# Nanobody variants against the response regulator DrrA

The target is the response regulator DrrA from Bacteroidota.

Target sequence: MKKKVLLCDNDPDIIEIVSLILSGKGFQVFISTNCEEVPQKIDKYDPDLIIMDLWIPEMGGEKATVLLKNTPKYQDIPVIILSANNEIENISKRSGADGFIAKPFEIKELVDKINSYINGGAK

Starting nanobody, numbered sequentially along the chain: QLQLVESGGGLVQAGGSMRLSCAASGFIGDLLMGWHRQAPGKQRELVAKIFLTYTKYDDSVKGRFTISRDNTKNTVYLQMNSLKVEDTAVYYCAAALGVFSERYDYWGQGTQVTVSS

Modelled complex:
């Protein structure tokens, strides 16, 4: 079975590029373009991992991650923050995210990080 | 060190077509590749970029220029149609190691494109 990734981002270029990378590596990718839909999308698609952009409307990815990690139904799903923000490590820590990927990144960096949480490290 | 070499430039009449090639010394299939140009007295500007099947173009060339690549030849192309005098510039091939990078890490020496009226 293909592993499922929920990508939470509203930038069409990021959505296209990240979806191309992950689909090419055998992942099934689902999209949420706002924080409001994320719980709905989790319930519908049962993702193995969430990639969370910091600039996703309306509350932003930091607060969205806090809410997911404080909700018993969702708290065990790995969340990786994806951002160019130079505070990404601190933001990831205080939000309870499981990890982060700084932009710019190489394909291998993204794929290895995801696999580390899906295959052996997440929980 | 990745080396990039442009070819295919020259003189062309306005309304004409030209294809630029950028030969790379190594694999480029997972790199962000771009064509940039610098007209006399102007700053270097991005013309088009490609990553996997994703492409993006400057508005001034959209619909006229097409970026493509052949990974088996480690080559990136820029097909330029409906050329205008304002397309006159030195055209550079560039590669970036990181996806979403604002800076390109490797540059060619450039090839001159001159569009005459």
């Amino acid at each position: 079975m293909k592993k499922k990734v929920l990508l939470c981002d509203n930038d069409p270029d990021i959505i296209e590029i990240v979806s191309l990378i992950l689909s090419g590596k055998g992942f099934q990718v689902f999209i949420s373009t706002n924080c409001e839909e994320v719980p709905q999308k989790i319930d519908k698609y049962d993702p193995d991992l969430i990639i969370m952009d910091l600039w996703i409307p309306e509350m932003g990815g930091e607060k969205a991650t806090v809410l997911l990690k404080n909700t018993p139904k969702y708290q065990d799903i790995p969340v990786i923050i994806l951002s160019a923000n130079n505070e990404i490590e601190n933001i990831s820590k205080r939000s309870g995210a499981d990890g982060f990927i700084a932009k710019p990144f190489e394909i291998k960096e993204l794929v290895d990080k995801i696999n580390s949480y899906i295959n052996g490290g997440a929980k | 060190q990745l080396q990039l070499v442009e070819s295919g430039g020259g003189l062309v009449q306005a309304g004409g077509s030209m294809r630029l090639s950028c030969a790379a010394s190594g694999f480029i299939g997972d790199l962000l590749m771009g064509w940039h140009r610098q007209a006399p007295g102007k700053q270097r500007e991005l013309v088009a970029k490609i990553f996997l099947t994703y492409t993006k173009y400057d508005d001034s060339v959209k619909g006229r220029f097409t970026i493509s690549r052949d990974n088996t030849k480690n080559t990136v192309y820029l097909q330029m149609n409906s050329l205008k005098v304002e397309d006159t510039a030195v055209y550079y091939c560039a590669a970036a190691l990181g996806v979403f990078s604002e800076r390109y890490d490797y540059w060619g020496q450039g090839t001159q494109v001159t569009v005459s009226s």

None of these binders has been made or tested, so every structure and binding effect here is a prediction.

## The CDR2 aromatics and the CDR3 loop

Is predicted binding lower or higher after the binder mutation Y54E, with the starting design as the reference?

Result: Much lower. In the reference, Y54 in CDR2 hydrogen-bonds to the target's D13 and lies against D13, E16 and I17, all in a helix. With glutamate there, the binder cannot be placed reliably on the target. A likely reason is that the mutation removes a broad ring and brings a negative charge toward two acidic residues.

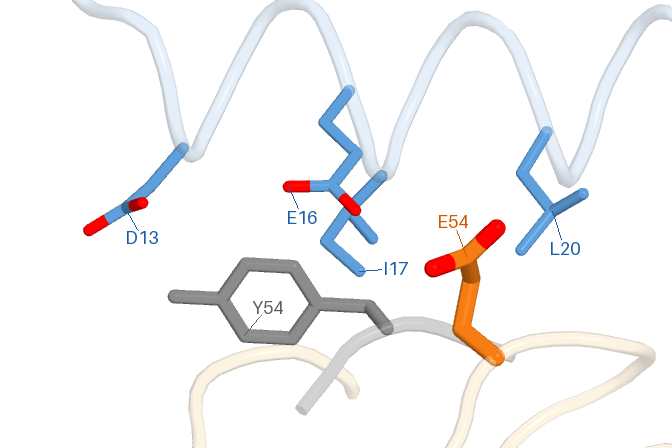
Y54E beside the target's D13, E16, I17 and L20, with the old side chain in gray, the new one in orange and target residues in blue. Only one of the repeated predictions is pictured each time, with dashes for its possible hydrogen bonds; the text goes by what most predictions agree on, which may be fewer bonds.

Is a design carrying both Y54I and S101L predicted to bind more strongly?

Result: No, it appears to bind far more weakly, and no dependable binding arrangement emerges. Isoleucine is hydrophobic, but its side chain cannot make tyrosine's hydrogen bond to the target's D13. The second mutation enlarges a CDR3 serine that rests on the target's P104. This design alone cannot divide the loss between them.

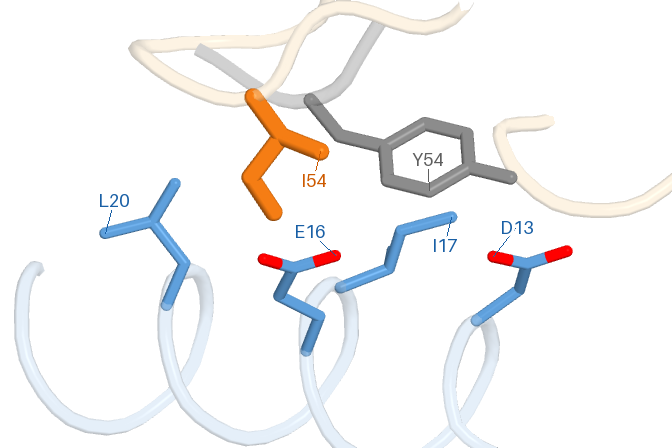
Y54I with the target's D13, E16, I17 and L20.

Would the binder bind better or worse after S101L alone?

Result: Worse, by prediction. Leucine meets the target's P104 just as serine does, so the extra bulk finds no new partner, though the contacts do not show why it costs anything. The drop is smaller than in the double mutant, suggesting that Y54I does harm of its own.

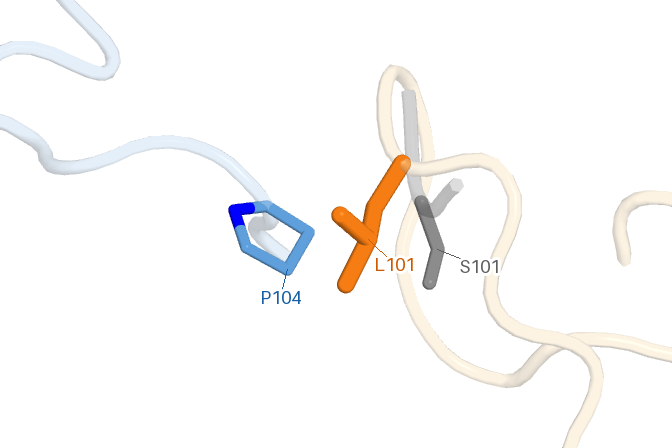
S101L next to the target's P104.

Is binding preserved in the F51S design?

Result: No, it is predicted to fall sharply. The binder's F51, in CDR2, spans a hydrophobic patch made of the target's I17, I21 and I107. Serine is small and polar, and with it the complex has no trustworthy pose. The ring probably anchors the binder by covering those isoleucines.

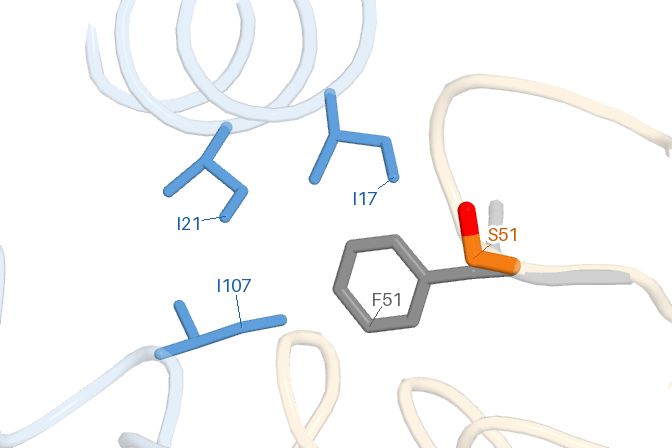
F51S, laid onto the reference's pose, with the target's I17, I21 and I107.

Does F51I together with G98D hurt or help binding?

Result: It hurts in the prediction. The binder's I51 keeps the target's I17 but no longer reaches I21 or I107, although its neighbor L52 picks up I107. In CDR3, G98 only grazes the target's P104 and F105, whereas aspartate settles against them with its negative charge near the target's E106. Reduced hydrophobic cover and charge repulsion are both plausible causes.

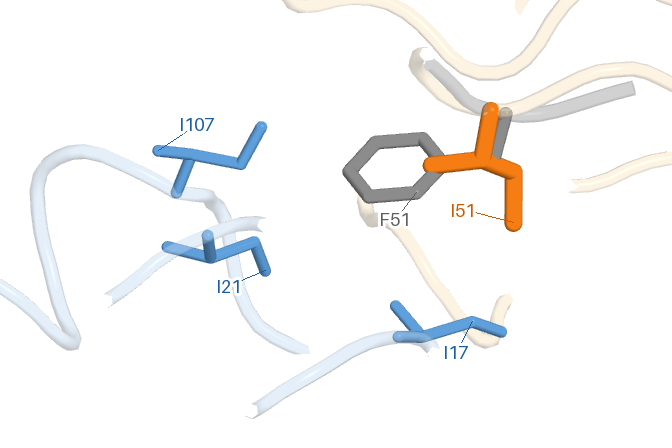
F51I with the target's I17, I21 and I107.

Is modelled binding lower or higher after V99I?

Result: Neither; it is essentially the same. The binder's V99, in CDR3, leans on the target's F105, and their backbones share a hydrogen bond. Isoleucine keeps both interactions, so there seems to be room for an extra carbon but no reward for it. The starting design remains the reference.

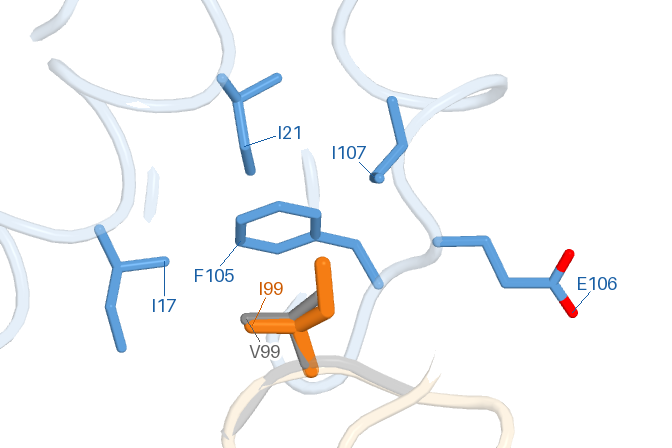
V99I among the target's I17, I21, F105, E106 and I107.

## CDR1 position 30 and CDR3 positions 98 and 99

Is the D30F design predicted to bind more strongly?

Result: No, it appears to bind more weakly. The binder's D30, in CDR1, makes only glancing contact with the target's I107, while phenylalanine lies properly against it. That looks like a sensible hydrophobic match, so the contacts leave the loss unexplained.

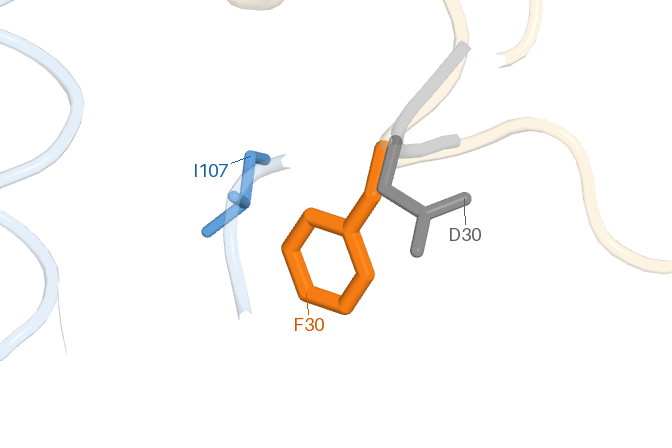
D30F beside the target's I107.

Would the binder bind better or worse after D30E?

Result: Better, according to the prediction. Glutamate keeps aspartate's charge on a side chain one carbon longer. It rests against the target's I107 and forms a salt bridge with the target's K25. Since phenylalanine also reaches I107 without benefit, the charge pair is the likelier source of the gain. D30E is carried forward in the new reference.

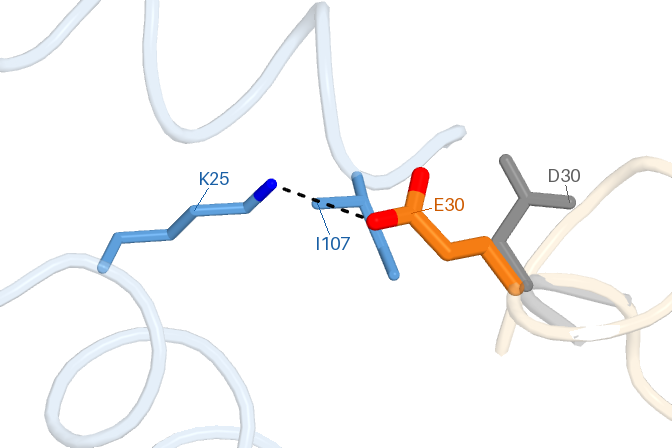
D30E with the target's K25 and I107.

Is binding preserved when V99Y is added to this reference?

Result: No, computed binding is greatly reduced. In this reference, the binder's V99 touches the target's I21 as well as F105, and keeps its backbone hydrogen bond to F105. The tyrosine design finds no convincing placement. A site that accepts valine and isoleucine may be too tight for a large ring with a polar tip.

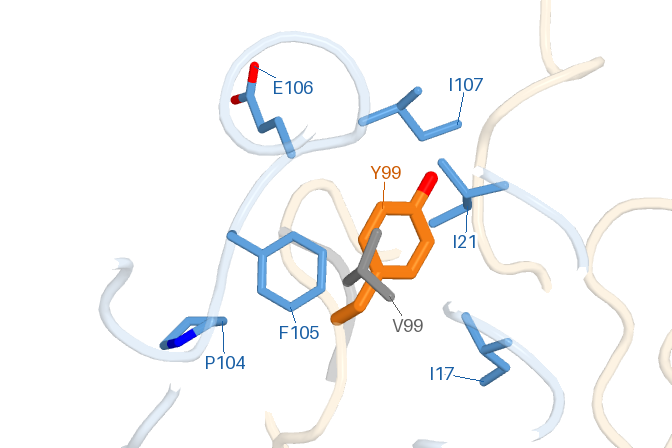
V99Y among the target's I17, I21 and P104 through I107.

Does G98R hurt or help binding?

Result: It helps, as modelled. Where glycine hardly meets the target, arginine lies along the target's P104, F105 and E106, hydrogen-bonds to the backbone of P104, and forms salt bridges with E106 and E109. A long, positive side chain seems well suited to this acidic spot, where aspartate earlier brought a like charge. The reference now carries D30E and G98R.

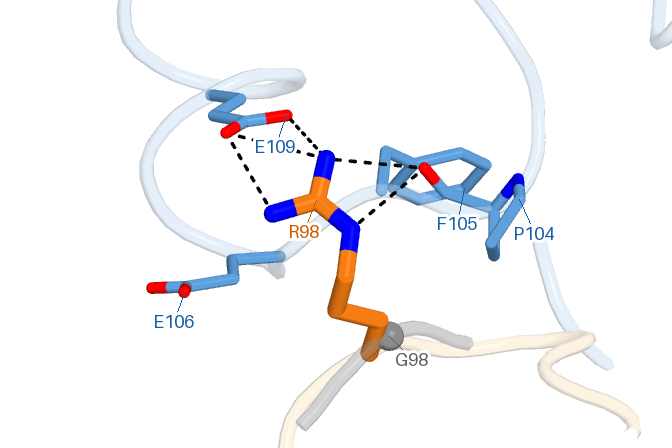
G98R with the target's P104, F105, E106 and E109.

## Around the target's D13, E16 and E106

Is predicted binding lower or higher after E30Q and Y54S together?

Result: Lower. The binder's Q30 still touches the target's I107 but, being neutral, loses the salt bridge to K25. The binder's S54 trades tyrosine's packing and its bond to the target's D13 for a hydrogen bond to E16.

Elsewhere, the binder's K56 gains a salt bridge to the target's E16, while its R98 loses the one to E106 and its V99 parts from I21. With so much shifting, neither mutation can take the blame alone.

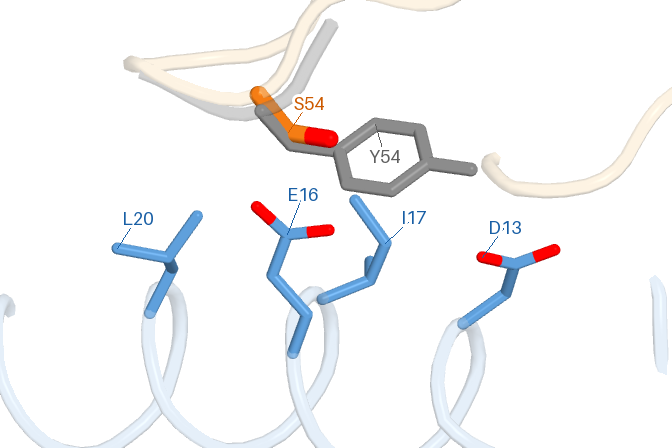
Y54S with the target's D13, E16, I17 and L20.

Is the Y54M design predicted to bind more strongly?

Result: No, it appears to bind much more weakly. Methionine stays against the target's E16 and I17 but loses both the hydrogen bond and the packing with D13. A new salt bridge from the binder's K56 to the target's E16 does not make up the difference. This single mutation suggests that hydrophobic contact alone is insufficient at position 54.

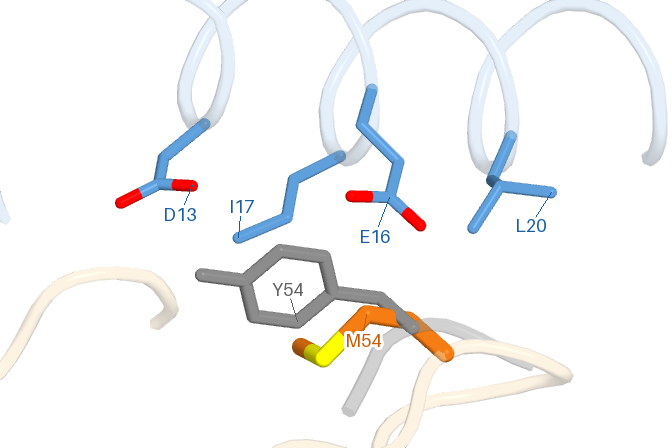
Y54M beside the target's D13, E16, I17 and L20.

Would the binder bind better or worse after L97F?

Result: Neither; binding is expected to be similar. The binder's L97, in CDR3, just brushes the target's E106, and phenylalanine makes fuller contact with it. A nonpolar ring probably gains little from lying against a charged residue. The reference keeps L97.

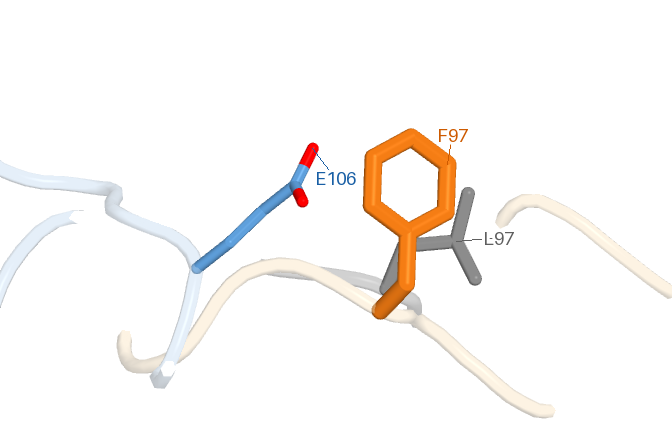
L97F next to the target's E106.

Is binding preserved in the design with Y54R and R98S?

Result: No, it is predicted to drop steeply. The binder's R54 looks well matched, forming salt bridges with the target's D13 and E16 and lying against E16 and I17. Its S98, however, keeps only the packing with the target's P104 and F105, giving up the hydrogen bond to P104 and the salt bridges to E106 and E109. The binder's V99 and F100 also lose the target's I21 and V18, respectively.

The new charge pairs apparently cannot repay all this, though the effect of Y54R alone remains unknown.

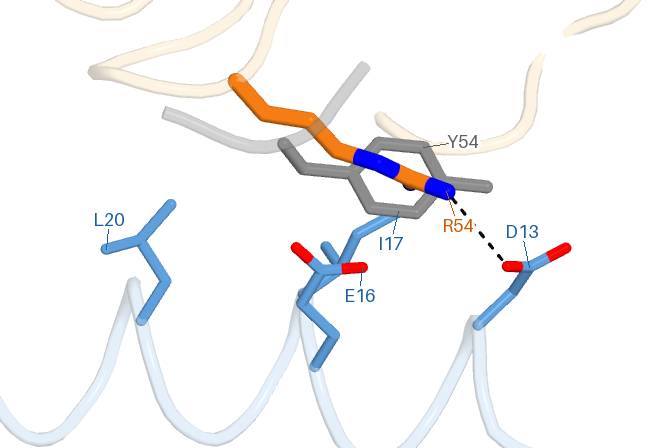
Y54R with the target's D13, E16, I17 and L20.

## CDR2 and CDR3 around the target's I17 and F105

Do L52I and V99L together hurt or help binding?

Result: They help, by prediction. In CDR2, the binder's L52 touches the target's L20 and I21, while I52 keeps only L20. In CDR3, L99 exchanges the target's I21 for I17 and retains both the packing and the backbone hydrogen bond with F105. The binder's F100 loses the target's V18.

These contacts do not readily explain the gain. The differently branched side chains may fit the hydrophobic surface more comfortably, but neither is tried alone. Both mutations join the reference.

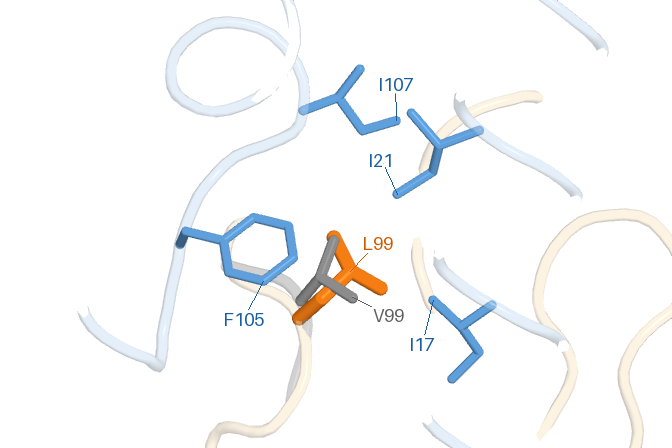
V99L among the target's I17, I21, F105 and I107.

Is computed binding lower or higher after Y54V?

Result: Far lower. Like methionine, valine keeps the target's E16 and I17 but lets go of D13, and the binder's L99 also slips off the target's I17. Again, the likely shortfall is that a nonpolar side chain cannot supply tyrosine's combination of a broad ring and a hydrogen-bonding tip.

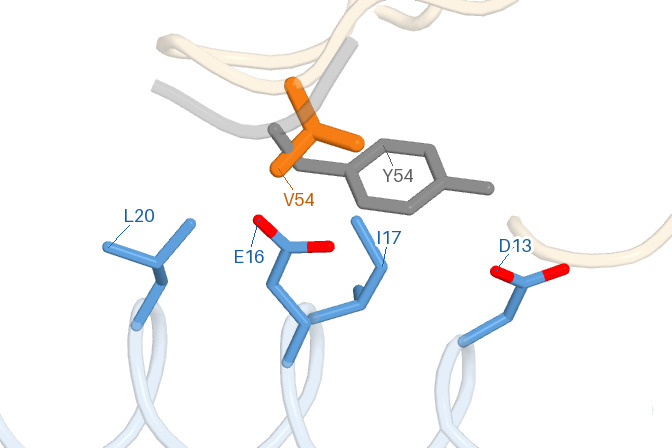
Y54V with the target's D13, E16, I17 and L20.

Is the design with F51H and R98Y predicted to bind more strongly?

Result: No, it appears to bind far more weakly, and its position on the target is uncertain. Histidine offers a smaller, more polar ring to the target's I17, I21 and I107. Tyrosine lacks the positive charge that pairs with the target's E106 and E109. Either change could be costly, and their effects cannot be separated here.

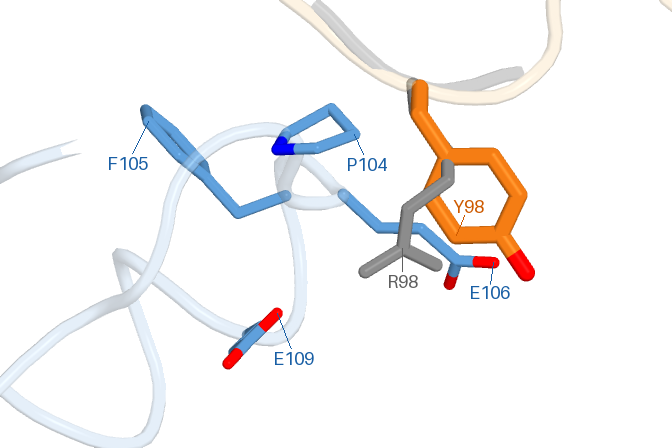
R98Y with the target's P104, F105, E106 and E109.

## The whole interface

The best design overall carries D30E, L52I, G98R and V99L. It is predicted to bind far better than the starting design, and its interface is modelled with confidence.

Final sequence: QLQLVESGGGLVQAGGSMRLSCAASGFIGELLMGWHRQAPGKQRELVAKIFITYTKYDDSVKGRFTISRDNTKNTVYLQMNSLKVEDTAVYYCAAALRLFSERYDYWGQGTQVTVSS

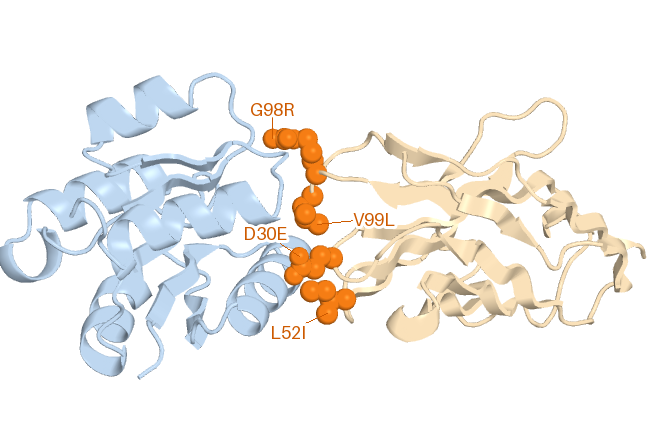
The final complex, with the target in pale blue, the binder in pale orange and the side chains that differ from the start as orange spheres.

So what does this target want from a binder? At the center, the predictions favor hydrophobic side chains: F51 across the target's I17, I21 and I107, I52 on its L20, and a medium-sized aliphatic residue at position 99, whose backbone bonds to the target's F105. The support for I52 and L99 applies to them as a pair. The binder's F100 adds contact with the target's I14, I17, K103 and F105, though no design varies it.

Around that center, the predictions favor polar groups with enough reach to meet a partner. These are glutamate at 30 for the target's K25, arginine at 98 for its E106 and E109, and tyrosine at 54 for its D13, which also pairs with the binder's unvaried K56.

The predictions argue against replacing the binder's F51 or Y54, since every design that does so fares worse. They also disfavor phenylalanine at 30, tyrosine at 99 and leucine at 101. Less certainly, because those designs carry a second mutation, they disfavor an acidic residue at 98 or giving up the arginine there.